Biochemist: The target is a ketoreductase (KR) domain-containing protein from Botrytis, possibly just one domain of it, and the binder is a 64-residue minibinder.

Target: MAFVLRRLHSQFMVKVPKPTTSFEGKTSIITGGNTGLGFEAAKYYLELKASRVILACRSLDKADKAKLELEQTFAIREDIVETWQVDLPSYASVIEFFEKAKTLPRLDVMLLNAGILTKEYRVAEDNESTITVNVVSTFLIAFSLMPKLKETAKYFGTTPYMTVVSSDCTSLVISRNGKVMIHSNL

Starting binder: MKSEYRKGNIRSELDNEPEPSTLYIYYSDEELKKPIIIRIQAQGLTEENAESLVDLFEEYNEKQ

This is the structural model for those sequences.
Amino acid sequence: MAFVLRRLHSQFMVKVPKPTTSFEGKTSIITGGNTGLGFEAAKYYLELKASRVILACRSLDKADKAKLELEQTFAIREDIVETWQVDLPSYASVIEFFEKAKTLPRLDVMLLNAGILTKEYRVAEDNESTITVNVVSTFLIAFSLMPKLKETAKYFGTTPYMTVVSSDCTSLVISRNGKVMIHSNL
Amino acid sequence: MKSEYRKGNIRSELDNEPEPSTLYIYYSDEELKKPIIIRIQAQGLTEENAESLVDLFEEYNEKQ
């Protein structure tokens, strides 16, 4: 019983590093920002006066509902909260998403809250291959947006943050073996 | 317990306690006034796979 309660407690607790200063002028992207950890992170960034918060979700309907709630909670009348679509299982969607993000004037904070570990090869659990694709796509986004983070850090003299939250990373570490995960020839 | 790994422009720290583990990756070069911070919070992080993730970031960064 105690071990079960500890696991459930751990699953609900977010260990995202919290910036200690104002987010004024800063742009953030949160994948999965319509619920749970991502939604709470969006609220925190808005408390810190973030100038742009992008909720990147599979369902635009759910993202738009989360946007409305945030706008009401913080009395926002500007277009500070944006909703973008990203379908992590779709490489075309992922590419479209990070190409759009590259056009942002700046990118200061990324919270990539999307993945549960899986293995590219099959194991006993049925949803493992879907989780593997989500984890691969998450790191593809991370790698593809490193230049934007470097550009932001260089131009504004700030420290961009990228947080990746995943339930397991073991299969991703081995992905460079010619698999088409993150340009396997990297 | 905390471990450190350094490669090129990257310094990293793996903090295995408490779960889930946290891997901090700091990227810096001569043009940056402050490092870029990449934080990976995940179950199943070990020194071996954390070092592999750092190597992957370094390889990708060098192809810029």

How does the binder sit?

Structural biologist: Its fourth strand pairs with the target's strand through backbone hydrogen bonds, from target Pro160 to Ser166. That strand and the binder's helix cover a hydrophobic patch including target Phe139, Phe143 and Met146, while a binder loop reaches target Lys154. All structures and outcomes here are computed, not measured, and real binding may differ.

Biochemist: What does R39Y+F57Y do? Binder Arg39 makes backbone bonds to target Met162 and Val164, and Phe57 rests on target Phe143.

Structural biologist: The variant is predicted to bind worse, with no reliable placement on the target. A hydroxyl at 57 may suit the hydrophobic patch poorly, but either mutation could be responsible.

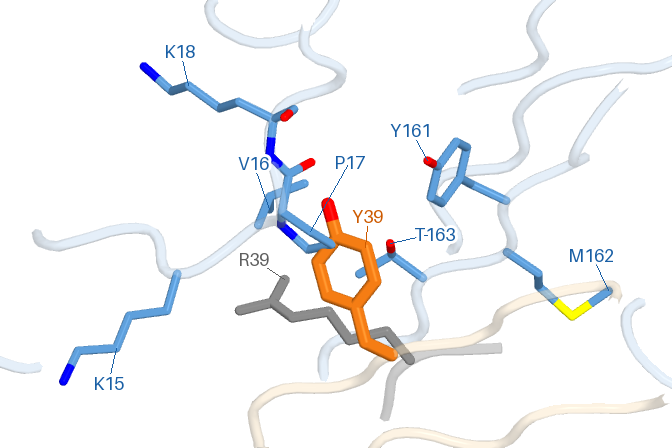
R39Y laid onto the earlier pose near target Tyr161, Met162 and Thr163, with the old side chain gray, the new one orange and target residues blue. Here and below, any dashes link polar atoms that lie close in one sampled model; the text counts only contacts that most of the models share.

Biochemist: And A42M? Binder Ala42, in the loop after the pairing strand, touches target Ser166.

Structural biologist: This is predicted to be helpful and becomes the baseline. Methionine reaches target Phe139 and Cys169 as well as Ser166, probably filling space that alanine leaves empty. The pose shifts, and binder Gln43 gives up its backbone bond to Ser166.

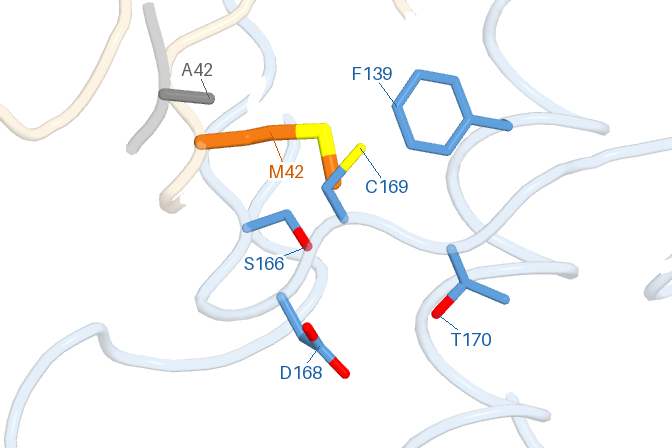
A42M beside target Phe139, Ser166 and Cys169.

Biochemist: Y27Q+M42Y changes that methionine, along with binder Tyr27, a strand residue lying against target Met146 and Lys150.

Structural biologist: Predicted binding is greatly reduced, and no convincing pose emerges. A rigid ring may not fit where methionine bends, and glutamine lacks tyrosine's broad packing surface. The two effects cannot be separated.

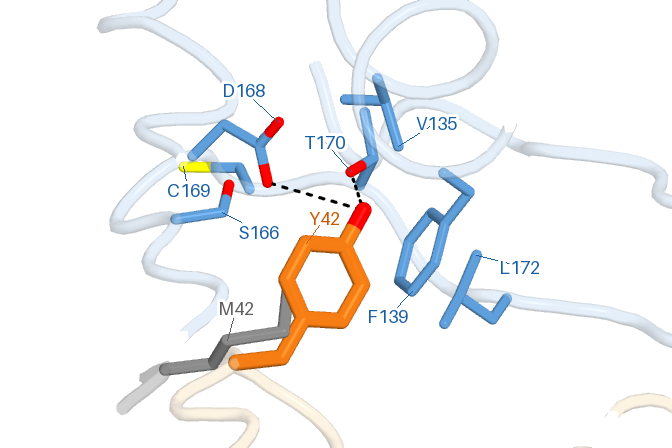
M42Y near target Phe139, Ser166, Cys169 and Leu172.

Biochemist: What about K34Q+N49D? Binder Lys34 grazes target Gly157 and Thr159 from a loop, while helix residue Asn49 now has no stable contact.

Structural biologist: It is a much poorer predicted binder. The pose moves, Gln34 meets target Thr159, and Asp49 only brushes target Val173. Binder Tyr27 gains a hydrogen bond to target Lys150, but Pro35 loses its backbone bond to Thr159, and Arg39 leaves target Tyr161. A negative charge beside a nonpolar surface might contribute.

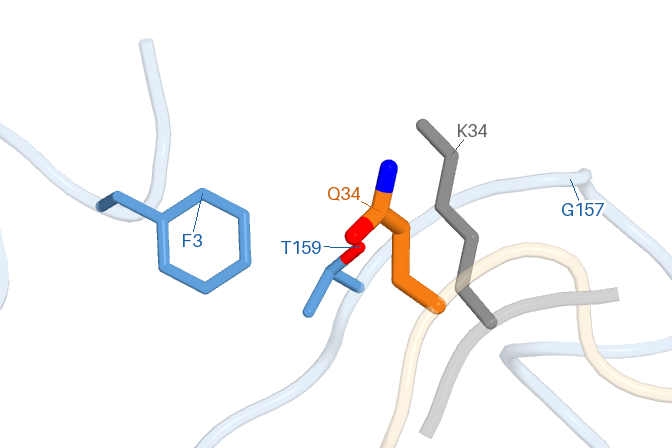
K34Q beside target Gly157 and Thr159.

Biochemist: L32I+N49Q changes Asn49 too, plus binder Leu32, a loop residue touching target Ala153 and Lys154.

Structural biologist: This variant is predicted to bind better, so both mutations join the baseline. Ile32 sits against target Lys150 and Ala153, and Gln49 hydrogen-bonds to the backbone of target Leu172, although binder Pro35 loses its bond to Thr159. Glutamine's extra reach plausibly helps, but the credit belongs to the pair.

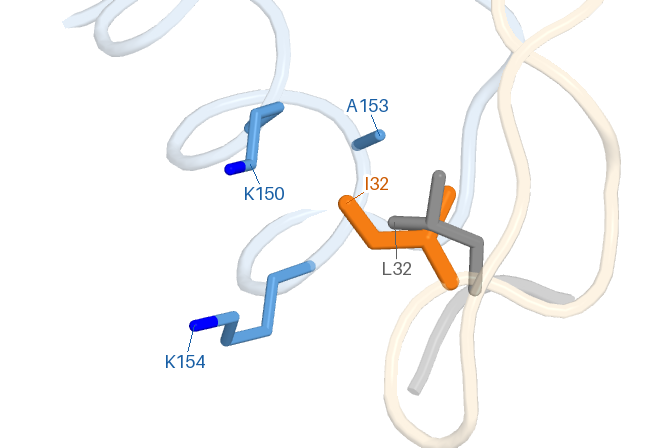
L32I beside target Lys150, Ala153 and Lys154.

Biochemist: How does I40G+Q64R fare? Binder Ile40 contacts target Phe139 and Val164 from the pairing strand, and the terminal Gln64 touches target Pro147.

Structural biologist: It is far inferior by the score and has no dependable pose. Glycine removes a hydrophobic side chain and tends to loosen strands, so it is the likelier culprit, though Arg64 may contribute.

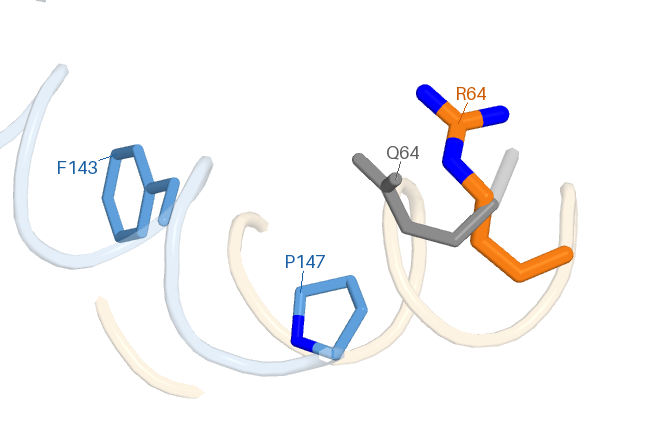
Q64R laid onto the earlier pose near target Phe143 and Pro147.

Biochemist: And K34N+N61Y? Binder Lys34 skims target Thr159, and Asn61, late in the helix, hydrogen-bonds to target Lys150.

Structural biologist: The pair is predicted to be harmful. Asn34 touches Thr159 and bonds to the backbone of target Gly157. Tyr61 trades the Lys150 bond for contact with target Met146, while binder Asp29 and Glu31 form salt bridges to Lys150. Binder Ile36 loses target Ala153, so the ring may disturb nearby packing.

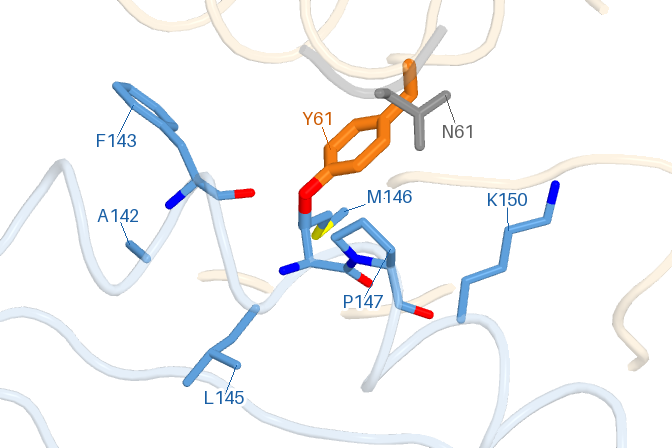
N61Y near target Met146, Pro147 and Lys150.

Biochemist: In F57I+N61Q, binder Asn61 changes along with Phe57, which covers target Ala142 and Phe143.

Structural biologist: Predicted binding is reduced. Ile57 keeps only Phe143, and Gln61 touches target Met146 without bonding to Lys150. Binder Ile36 also loses Met146. Isoleucine probably covers the patch less fully than an aromatic ring, though the lost hydrogen bond could matter too.

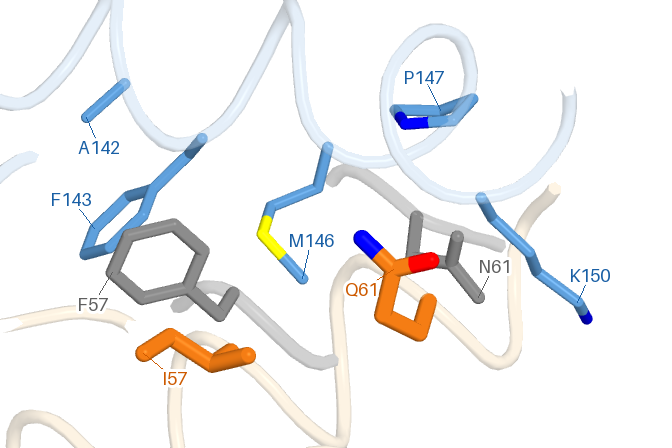
F57I+N61Q near target Ala142, Phe143, Met146 and Lys150.

Biochemist: What happens with I32Q+R39Y? Binder Ile32 contacts target Lys150 and Ala153, and Arg39 lies against target Tyr161 besides pairing through its backbone.

Structural biologist: It is predicted to bind much worse. Gln32 finds no lasting contact, and Tyr39 keeps the backbone bonds but loses Tyr161. Binder Glu31 stops packing against target Lys154. New contacts around target Thr159 apparently cannot make up for this lost packing.

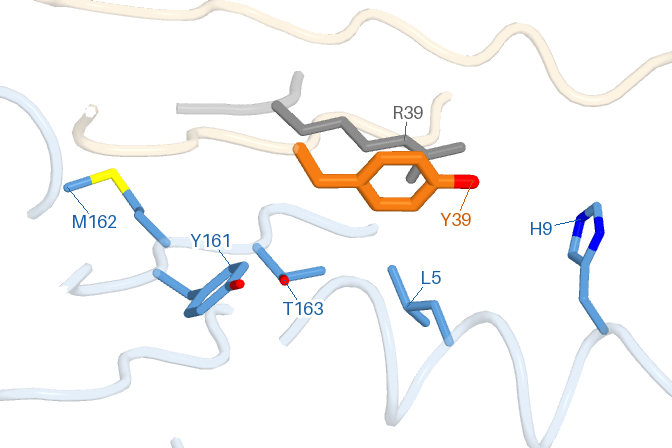
R39Y near target Tyr161, Met162 and Thr163.

Biochemist: I36Y+R39Q changes Arg39 and binder Ile36, which nestles among target Met146, Leu149, Lys150, Ala153 and Pro160.

Structural biologist: The variant is far inferior by the score. Tyr36 loses Met146 and Ala153, and Gln39 keeps its backbone bonds but touches target Thr163 instead of Tyr161. Binder Asn61 also loses its bond to Lys150. The pocket may be too tight for a ring, although every variant replacing Arg39 has also ranked lower.

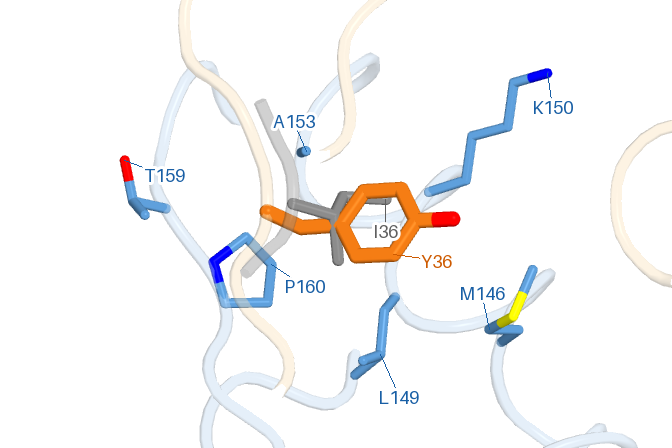
I36Y among target Met146, Leu149, Lys150, Ala153 and Pro160.

Biochemist: And E31D+I40V? Binder Glu31 forms a salt bridge with target Lys154, and Ile40 meets target Phe139 and Val164.

Structural biologist: Predicted binding is essentially unchanged, and the baseline stays. Both shorter side chains keep the same partners, which suggests that a negative charge at 31 and a branched hydrophobic group at 40 matter more than exact length.

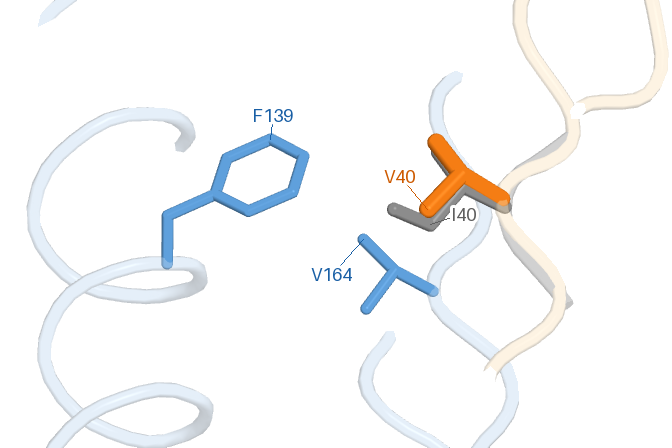
I40V beside target Phe139 and Val164, with the old binder laid onto the new pose.

Biochemist: What about Q43P+N61I? Binder Gln43 touches target Asp168 from the loop, and Asn61 bonds to target Lys150.

Structural biologist: This is a better predicted binder, and both mutations are carried forward. Pro43 contacts target Ser167. Ile61 lies against target Met146 and Lys150 and bonds to the lysine through its backbone. Binder Phe57 gains Met146 as Tyr27 and Ile36 lose it, and Gln49 adds a bond to the backbone of target Cys169. Proline may stiffen the loop, and unlike tyrosine or glutamine at 61, isoleucine accompanies a retained Lys150 bond.

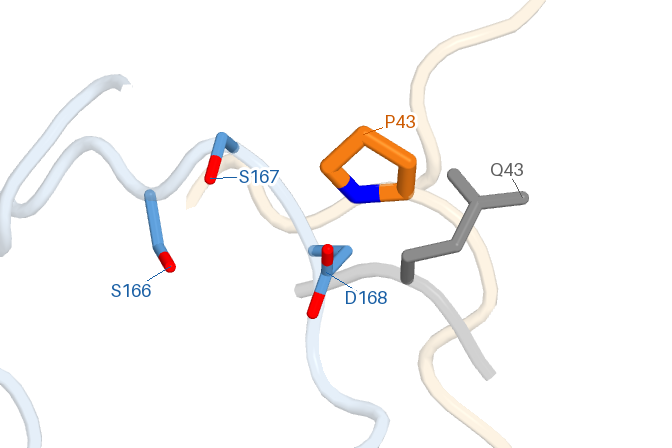
Q43P beside target Ser166, Ser167 and Asp168.

Biochemist: L53K+L56A changes two helix residues. Binder Leu53 contacts target Phe139 and Ile174, and Leu56 contacts target Phe143 and Gly178.

Structural biologist: The pair is predicted to be very harmful. The pose shifts, Lys53 scarcely reaches target Leu172, and Ala56 touches only Ile174. Neither holds its phenylalanine, so adding charge and removing bulk probably undermine the helix's hydrophobic face.

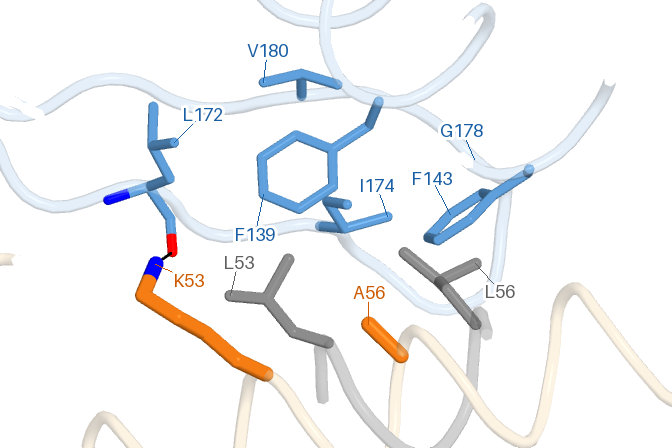
L53K+L56A near target Phe139, Phe143, Leu172 and Ile174.

Biochemist: And Y27L+I38R? Binder Tyr27 packs against target Lys150 and hydrogen-bonds to it, while Ile38 contacts target Met146 and Met162.

Structural biologist: Predicted binding falls sharply, with no trustworthy pose. Arginine brings a charge to a site between methionines, and leucine cannot make tyrosine's side-chain hydrogen bond. Either could explain the result.

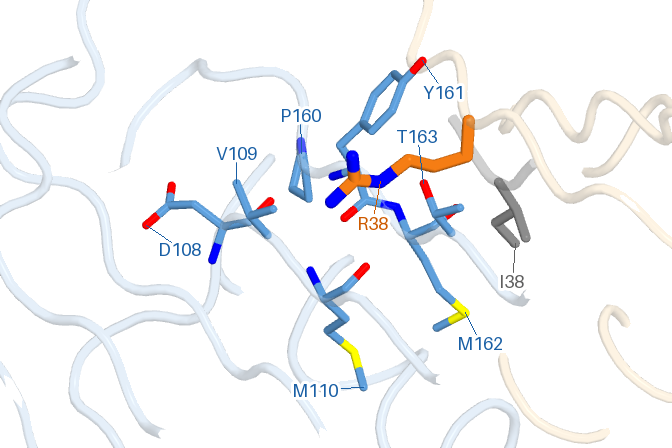
I38R laid onto the earlier pose near target Pro160, Tyr161 and Met162.

Biochemist: How about P20S+Q49V? Binder Pro20 is in a loop without regular target contact, and Gln49 bonds to the backbone of target Cys169 and Leu172.

Structural biologist: It is predicted to be harmless but no real gain, so the baseline stands. Ser20 also has no consistent partner, and Val49 replaces the hydrogen bonds with packing against Leu172. Those bonds appear dispensable.

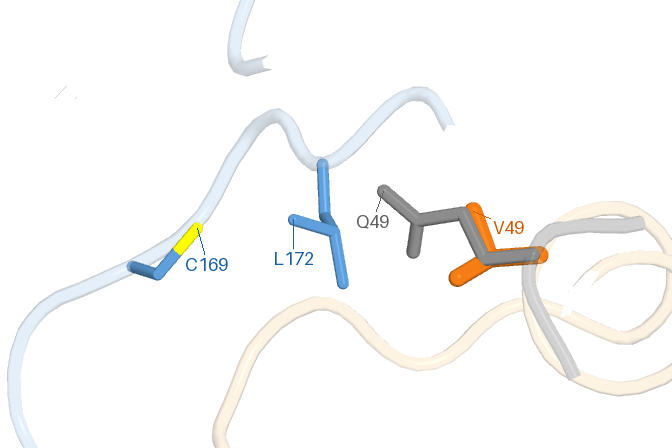
Q49V beside target Cys169 and Leu172.

Biochemist: What does I36W do alone? Binder Ile36 now touches target Leu149, Lys150, Ala153 and Pro160.

Structural biologist: It is predicted to bind far worse and cannot be placed with confidence. Here the effect belongs to one mutation. Together with the tyrosine variant, it suggests that the pocket has no room for a large aromatic ring.

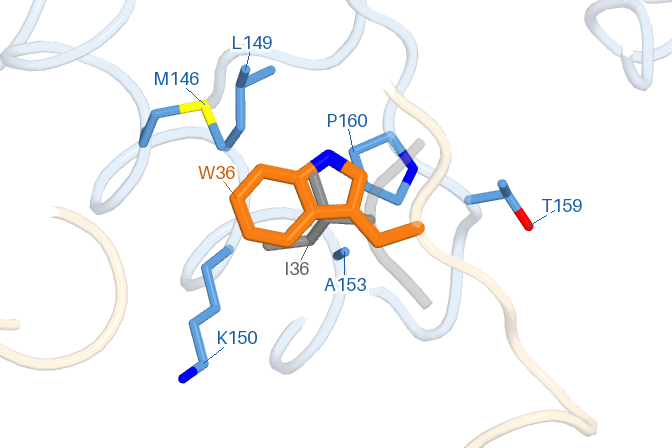
I36W among target Leu149, Lys150, Ala153 and Pro160.

Biochemist: And E48A+I61A? Binder Glu48, on the helix, has no persistent contact, while Ile61 meets target Met146 and Lys150.

Structural biologist: Predicted binding is improved, making this the baseline. Ala48 has no steady partner either, and Ala61 keeps Met146 and the backbone bond to Lys150. Binder Tyr27 and Ile36 regain Met146, and Tyr60 reaches target Ser144. A smaller residue at 61 may let its neighbours settle closer, though alanine's helix preference could help at either position.

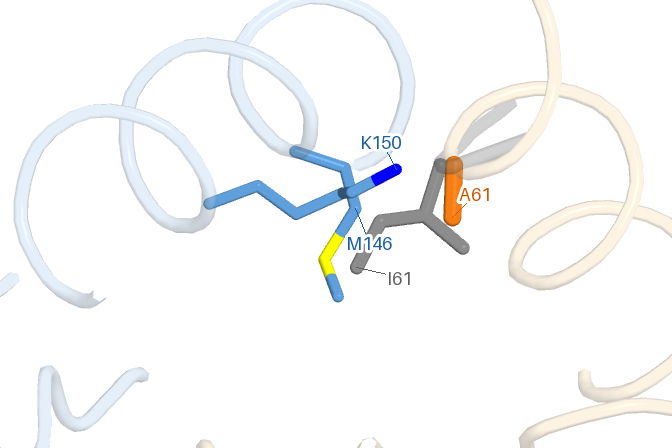
I61A beside target Met146 and Lys150.

Biochemist: What about L45W+Q49R? Binder Leu45, in the loop, grazes target Leu172, and Gln49 both packs against that leucine and bonds to its backbone.

Structural biologist: The variant is a poorer predicted binder. Trp45 makes no stable contact, while Arg49 keeps both of glutamine's interactions. The contacts do not really explain the drop.

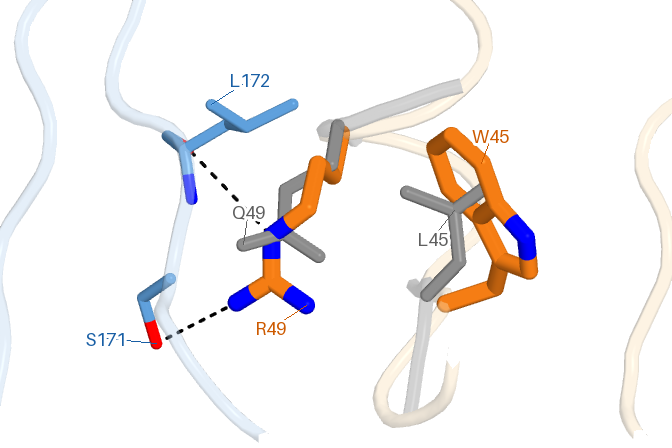
L45W+Q49R near target Ser171 and Leu172.

Biochemist: Which design comes out best overall?

Structural biologist: The one carrying L32I+A42M+Q43P+E48A+N49Q+N61A relative to the start. It is far superior to the starting design by the score, and its interface is predicted with confidence.

Final binder: MKSEYRKGNIRSELDNEPEPSTLYIYYSDEEIKKPIIIRIQMPGLTEAQAESLVDLFEEYAEKQ

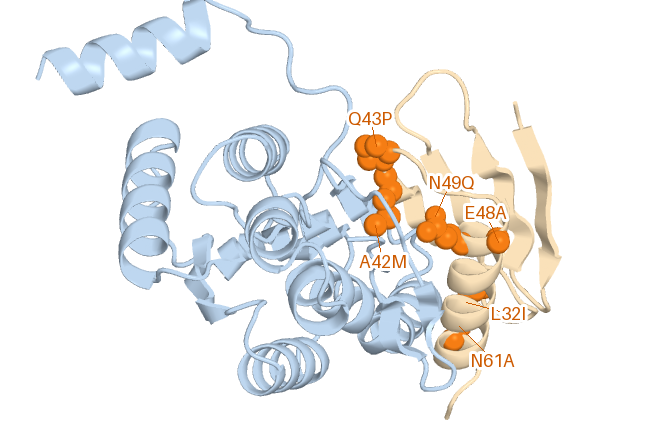
The final complex, with the target pale blue, the binder pale orange and side chains that differ from the start as orange spheres.

Biochemist: So what does this target want from a binder?

Structural biologist: The predictions favor a strand paired with target Pro160 to Ser166, with hydrophobic side chains alongside. That means isoleucine at binder positions 36 and 38, isoleucine or valine at 40, and methionine at 42 reaching target Phe139. On the helix, they favor Leu53, Leu56 and Phe57, which with Tyr60 cover target Phe139, Phe143 and Ile174.

Around target Lys150 and Lys154, they favor binder Tyr27, an acidic residue at 31, a hydrophobic one at 32, and a small residue at 61 whose backbone bonds to Lys150. Arg39 and Pro43 are worth keeping, while 49 accepts glutamine or valine.

They disfavor large rings at 36 and probably 42, glycine at 40, and charges at 38 or 53. Only A42M and I36W appear as single mutations, so the other preferences are inferred from pairs.